Designing a minibinder against an AcrR family transcriptional regulator

Target, an AcrR family transcriptional regulator: MDLLEESEPADGGPPRRRRGQELESALLDAAWEELQAHGYAGLTYDAVAARAGTSKPVLYRRWPAKADLVVAAMRHAGLFERRPLPDTGSLREDVVATLRNFNEVRGDFITAIGLYLANIASDTGLSPADLRERLLGGRAAGGTVLLERAVGRREIPDRVRPPGLVTLPFDLFRHDLVMTLARVPDRRILEIVDDLWLPLIRRED

Starting binder: SSEAVMIFFLLLDKILFVMDNGDDLDLLKSIKEVVKELKKEHPESKEIVELFLKIVESLIEEVEEEEEEDD

Modelled complex:
């Protein structure tokens, strides 16, 4: 009998609240590992409990629905944390680094639920055009900041650019991520930035 | 249907877009309303719609917590 289990200490043990946080963290680590290995559809309370060395009722009591457990595991893994835009002094390096960061966070996200999405078949009553119209905000924010910095340091010409050019590398990245349900290969990130986007950004005309 | 898959992929793309450094709480709230509408109209997709709703709610909480900390 070796003590991978938490035991009740006699005295001087961690506070109950701190010990509860350590248990919860271990449960969510196990859930995250199962999610990465098997996706949303393949995740079960039994498998998570086995990995964490606990029982299914412990998990079910904390997260009564599978979606609750999965979202908690995603949050615990840092998928919802914002990351500062890179600011190295180079537009190329900053955009490449941003897309690489997207792979680390968003690649894990799409791996977790992408196959589940691919297996759903139903009519929604919304068209892609309706969705786009209802959700018009936010699309240029990150790309605008990086371009403004590059203009400010005179790396690229100061001119008005079509909004689609500002968002292009992020749009292409997201397209690839969604259509393949996998991380975007680094060679493709470099193709997007170096071969497709930067030549258009750097044009004087 | 393939159309339903496309709609959920477009929602996912928009959610991922907001997860970058944009502090666009209004956009997150708009996405939340779209997902609520899908929940009402598509009971056969209830589990995935609930997942998207919880993801968006978690993102809203994260942004609101960061705004409080910056004060």

All structures and binding effects described here were predicted by computation, not measured.

Trial 1. The binder received leucine in place of Ser1, which grazed the target's Ile120–Asp123 loop, and tryptophan in place of Glu47, which hydrogen-bonded to target Tyr116. Predicted affinity fell. The variant could not be placed reliably on the target, so no contacts explained why.

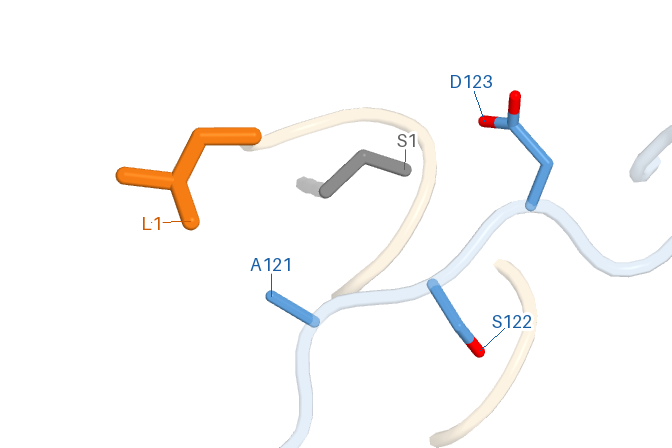
Leucine in place of Ser1, overlaid on the earlier pose near Ala121, Ser122 and Asp123, with the old side chain gray, the new orange and target residues blue. Each close-up shows one of several predicted models, with close polar atoms joined by dashes; the discussion ignores those that don't recur across predictions.

Trial 2. Glutamine went in place of Asn21, which lay against target Leu85, and glutamate in place of Leu27, which had no stable partner. The predicted effect was positive, and the variant became the incumbent. Gln21 only brushed target Leu85 and Val145, and Glu27 remained unpaired, so their contacts did not explain the gain. Elsewhere, binder Ala4 settled against target Ile120.

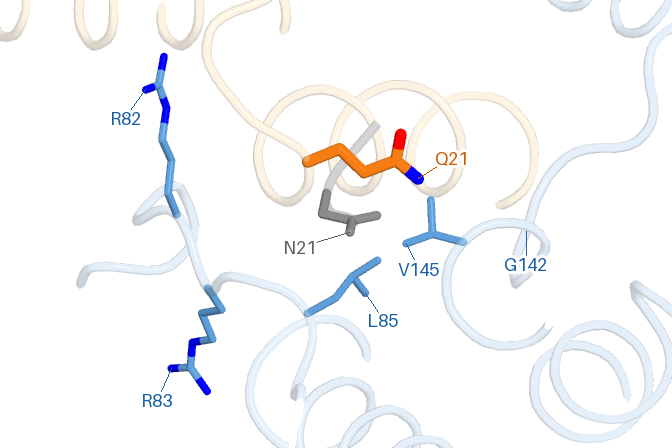
Glutamine in place of Asn21, with target Arg83, Leu85 and Val145.

Trial 3. This trial put serine in place of Lys14, tyrosine in place of Ser58 and phenylalanine in place of Val63. The old residues had only skimmed the target, near Leu135, Phe80 and Arg82 respectively. Predicted affinity rose, and all three were kept. Ser14 met target Leu135, Tyr58 lay against Phe80 and hydrogen-bonded to Arg75, and Phe63 rested on Arg82. The rings plausibly covered surface that smaller residues could not, though no change was isolated.

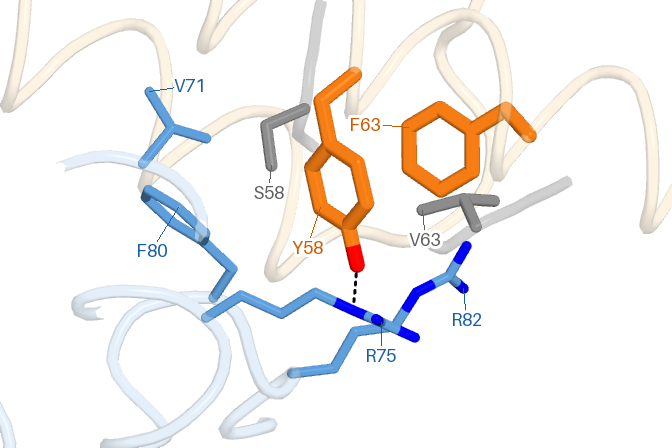
Tyrosine in place of Ser58 and phenylalanine in place of Val63, with target Arg75, Phe80 and Arg82.

Trial 4. Next came aspartate in place of Glu3, at the fringe of the target loop around Thr124, and methionine in place of Phe8, which contacted target Leu117. The pair was inferior by the score. Met8 still reached Leu117, but Asp3 sat near the target's Asp123, and binder Ser1 lost backbone hydrogen bonds to Leu117 and Ile120. Charge repulsion or the missing ring could have been responsible.

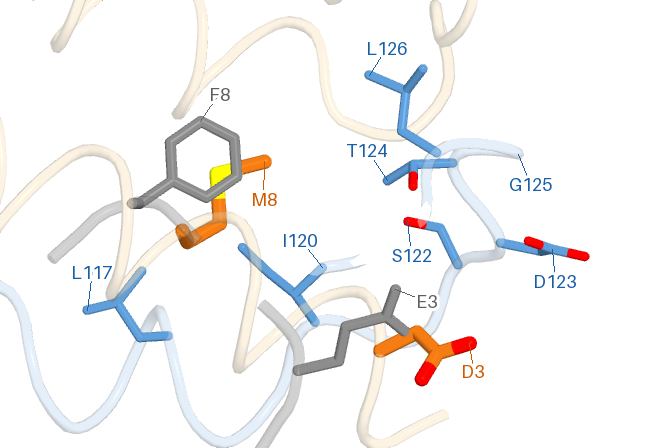
Methionine in place of Phe8 and aspartate in place of Glu3, with target Leu117 and Asp123.

Trial 5. The changes were tyrosine in place of Ile48, nestled against target Tyr116, Leu117 and Ile120, and tyrosine in place of Phe63, on target Arg82. Predicted affinity fell sharply. Tyr63 added a hydrogen bond to Arg82, but Tyr48 left its hydrophobic cluster for target Tyr40. Position 48 seemed the likelier cause, a long ring fitting poorly where a compact, branched residue had been.

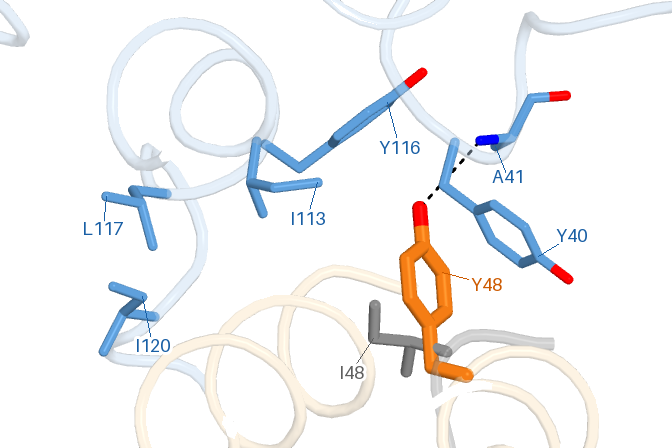
Tyrosine in place of Ile48, with target Tyr40, Tyr116, Leu117 and Ile120.

Trial 6. The binder took glutamine in place of Glu3, at the interface edge; glycine in place of Asp20, which hydrogen-bonded to the backbone of target Arg83; and leucine in place of Ile31, on target Leu135. The set was expected to reduce affinity greatly. Gln3 bonded to the backbone of target Leu126 and Leu31 retained Leu135, whereas Gly20 lost the hold on Arg83. That loss, with glycine's tendency to loosen helices, may have dominated.

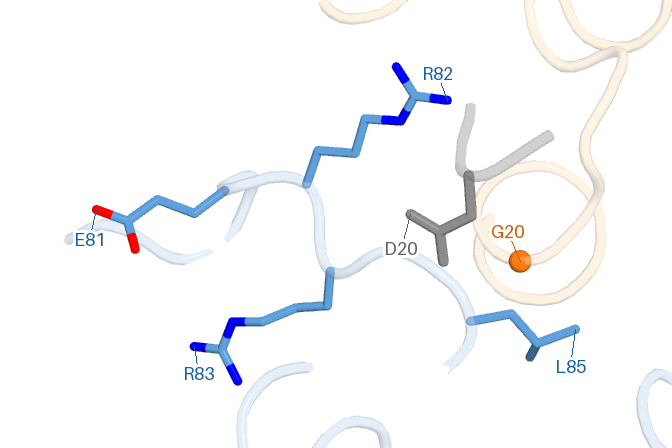
Glycine in place of Asp20, with target Arg82, Arg83 and Leu85.

Trial 7. Phenylalanine was tried in place of Leu16, leucine in place of Ile31 and tryptophan in place of Leu59. The originals touched the target at Val105 and Arg106, at Leu135, and at Phe80, respectively. The predicted effect was strongly negative, and no trustworthy binding mode emerged. Crowding by the larger rings was possible, but there were no contacts to confirm it.

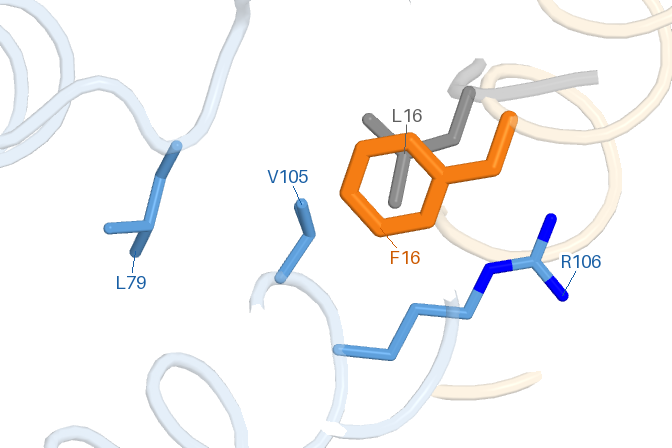
Phenylalanine in place of Leu16, with target Leu79, Val105 and Arg106.

Trial 8. The sole change was aspartate in place of Ser14, which sat against target Leu135. Predicted affinity fell. Asp14 formed salt bridges with target Arg132 and Arg174, but the binder shifted and its Ser1 lost backbone hydrogen bonds. The ion pairs apparently did not repay the displacement or the cost of putting a charge beside the target's leucines.

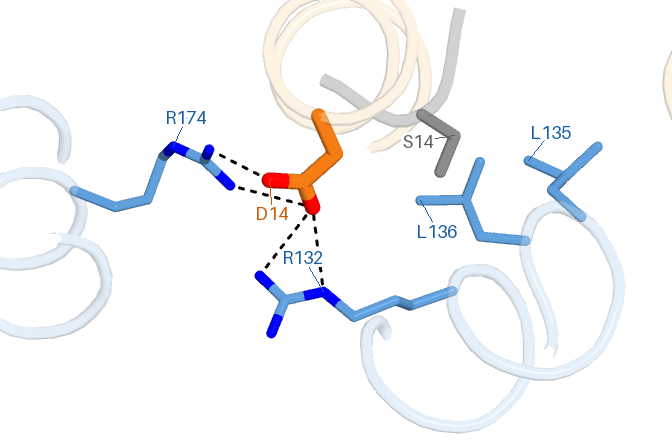
Aspartate in place of Ser14, with target Arg132, Leu135, Leu136 and Arg174.

Trial 9. Methionine was introduced in place of Phe9, which touched target Arg106, Arg174, Leu177 and Val178. The variant was superior by the score and became the incumbent. Met9 kept Val178 and reached target Phe109 and Ile110, while binder Met6 also met Val178. A flexible chain probably followed this hydrophobic surface better than a rigid ring.

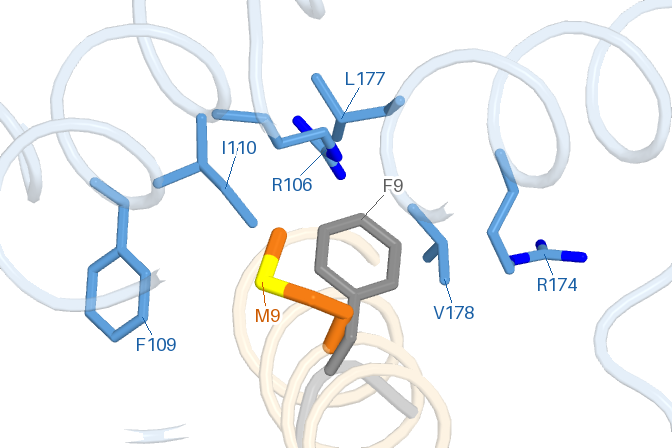
Methionine in place of Phe9, with target Phe109, Ile110 and Val178.

Trial 10. This variant had proline in place of Ser1, which hydrogen-bonded to the backbone of target Leu117, Ala118 and Ile120; methionine in place of Leu16, on target Val105 and Arg106; and glutamine in place of Phe52, on target Phe109. Predicted affinity dropped steeply. Met16 kept its partners, but Pro1 merely grazed target Val178 and Gln52 had no lasting contact. Losing either the terminal hydrogen bonds or the aromatic packing could have been costly.

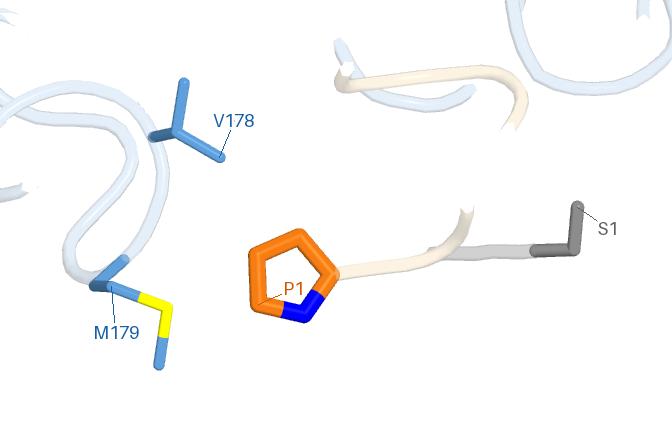
Proline in place of Ser1, with the old binder overlaid on the new pose, near target Val178 and Met179.

Trial 11. Tryptophan went in place of Asp13, which formed salt bridges with target Arg106 and Arg174, and isoleucine in place of Leu51, which touched target Tyr40, Ala67 and Val70. The predicted effect was negative. Trp13 traded the salt bridges for packing against target Phe102, Phe173 and Arg174, and Ile51 no longer reached Val70. Either loss might have mattered.

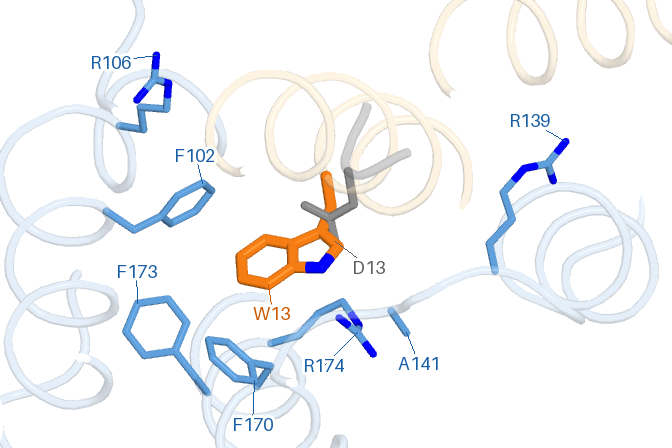
Tryptophan in place of Asp13, with target Phe102, Arg106, Phe173 and Arg174.

Trial 12. Tyrosine in place of Asp13, the partner of those two target arginines, was tested alone. It was far inferior by the score. Tyr13 lay against target Phe102, Arg174 and Leu177, and binder Ser1 lost hydrogen bonds. Together with trial 11, this suggested that aromatic packing could not replace a negative charge in this basic patch.

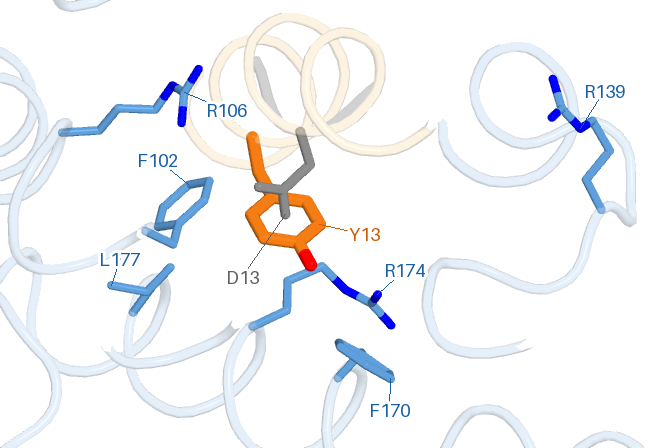
Tyrosine in place of Asp13, with target Phe102, Arg106, Arg174 and Leu177.

Trial 13. The changes were glutamine in place of Glu3 and aspartate in place of Glu44, residues that glanced off the target near Pro128 and Thr124, respectively. Predicted affinity was essentially unchanged, and the incumbent stayed. Gln3 rested on Pro128, while Asp44 only brushed target Tyr116 and Ile120. These rim positions seemed tolerant of conservative changes.

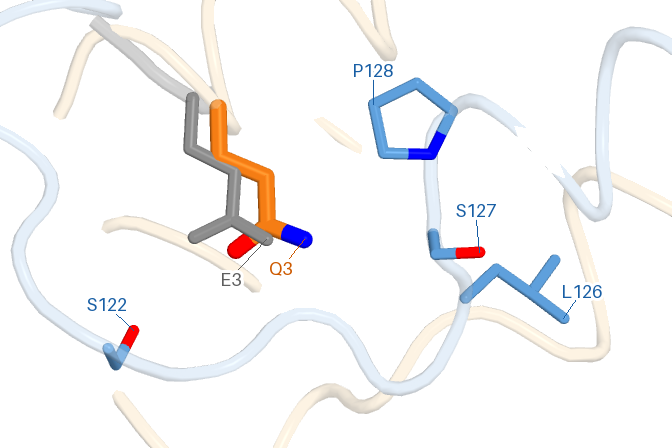
Glutamine in place of Glu3, with target Ser122, Leu126 and Pro128.

Trial 14. The binder received glutamate in place of Asp13, paired with target Arg106 and Arg174, and tyrosine in place of Phe17, which contacted target Ala141. The pair was expected to enhance affinity and was carried forward. Glu13 kept only the Arg174 bridge, and Tyr17 lay against target Leu85 and Ala140. The longer acid or the repositioned ring may have fitted better; their contributions were not separated.

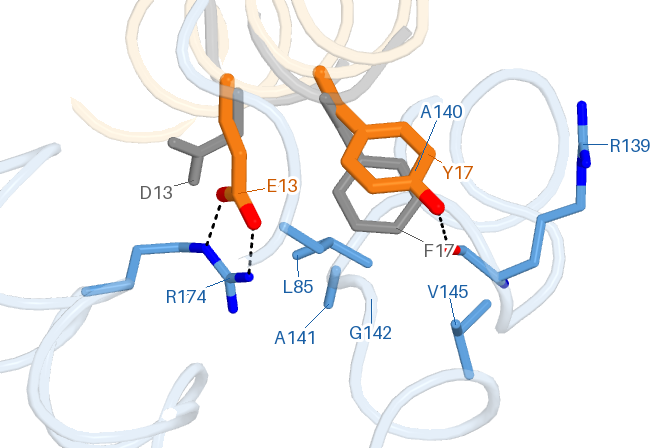
Tyrosine in place of Phe17 and glutamate in place of Asp13, with target Leu85, Ala140 and Arg174.

Trial 15. Leucine was put in place of Tyr17, the ring touching target Leu85 and Ala140. The predicted effect was strongly negative. Leu17 contacted target Arg139 and Ala141 instead, and binder Asp20 lost contacts with target Arg82 and Arg83. The ring's reach probably helped seat this end of the helix.

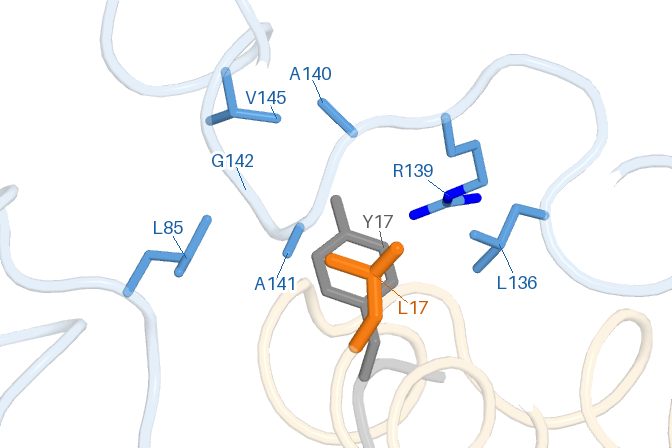
Leucine in place of Tyr17, with target Leu85, Arg139, Ala140 and Ala141.

Trial 16. Aspartate went in place of Glu13, which paired with target Arg174, and methionine in place of Lys39, which touched target Thr124 and Gly125 and shared a backbone hydrogen bond with Thr124. Predicted affinity fell. Asp13 bridged both Arg106 and Arg174 again, but Met39 lost hold of the target loop. That release was a plausible cause, although the shorter acid could have contributed.

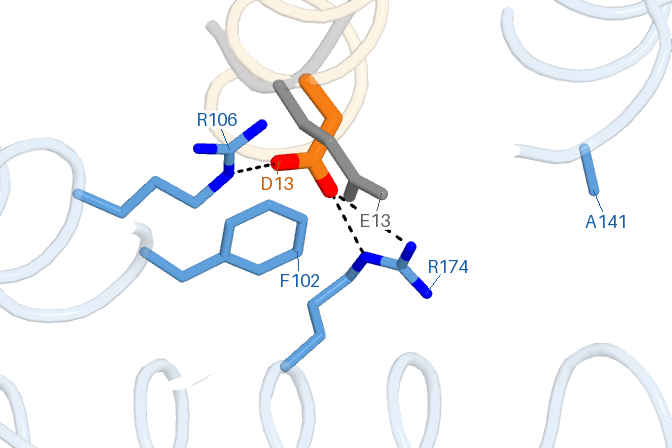
Aspartate in place of Glu13, with target Arg106 and Arg174.

Trial 17. The only change was asparagine in place of Glu27, which made passing contact with target Arg139. It was expected to reduce affinity substantially. Asn27 was just as loosely engaged, so direct contacts did not explain the drop. Longer-range attraction to the arginine, or glutamate's greater helix propensity, may have been lost.

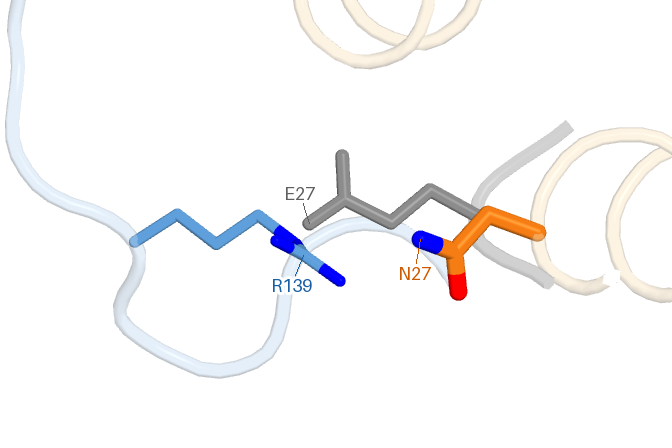
Asparagine in place of Glu27, with target Arg139.

Trial 18. Glutamate was placed in place of Leu16, which leaned on target Arg106. Predicted affinity fell a long way. Glu16 formed a salt bridge with Arg106 and touched target Phe102, but the binder moved and its Met19 left target Phe80. The site seemed to suit leucine's nonpolar shape better than a charge, despite the neighboring arginine.

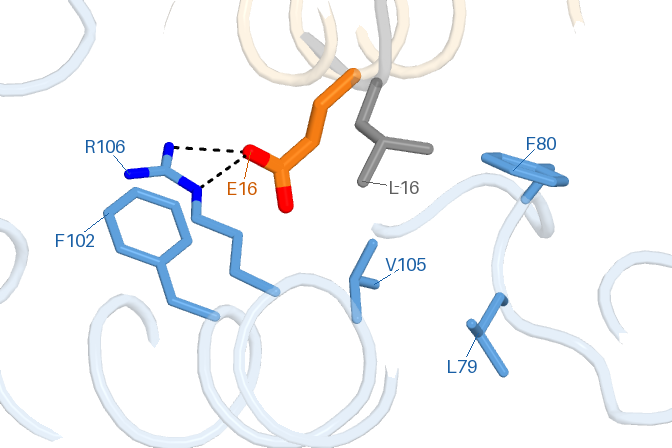
Glutamate in place of Leu16, with target Phe80, Phe102 and Arg106.

The best design came from trial 14 and combined the changes from trials 2, 3, 9 and 14. It was far superior to the start by the score, with a confidently modelled interface.

Final binder: SSEAVMIFMLLLESILYVMDQGDDLDELKSIKEVVKELKKEHPESKEIVELFLKIVEYLIEEFEEEEEEDD

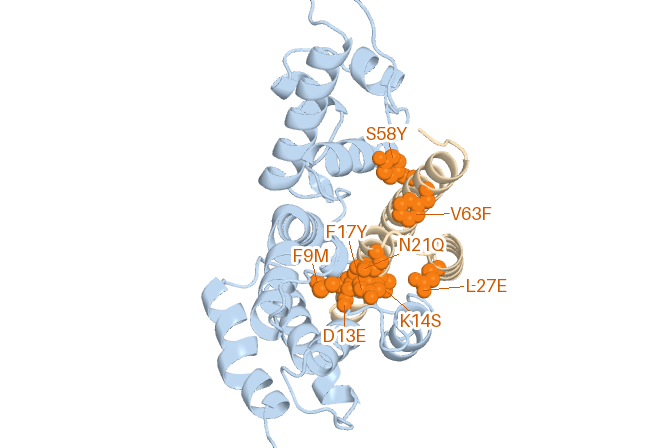
The final complex, with the target pale blue, the binder pale orange and side chains that differ from the start as orange spheres.

The predictions favored a largely hydrophobic first helix on the binder. Val5 and Phe8 met target Leu117, positions 7, 10 and 11 covered target Leu131, and flexible Met9 lay against target Ile110 and Val178. Along the same helix, they favored an acid at 13 for target Arg174, a small neutral residue at 14, leucine at 16 and an aromatic ring at 17. On the third helix, the preferred design held Ile48 against target Tyr116, Leu117 and Ile120, Leu51 against Tyr40, and Tyr58 and Leu59 against Phe80. Binder Ser1, Asp20 and Lys39 hydrogen-bonded to the target's backbone, and glutamate was preferred to asparagine at 27 despite little contact. Support was firmest at 9, 13, 14, 16, 17 and 27, where changes were tested singly.

The predictions argued against rings at binder position 13 and, less certainly, extra bulk at 48 or changes that released the backbone hydrogen bonds. They also disfavored acids at 14 and 16, where new salt bridges to the target's arginines came with a displaced binder and lower predicted affinity.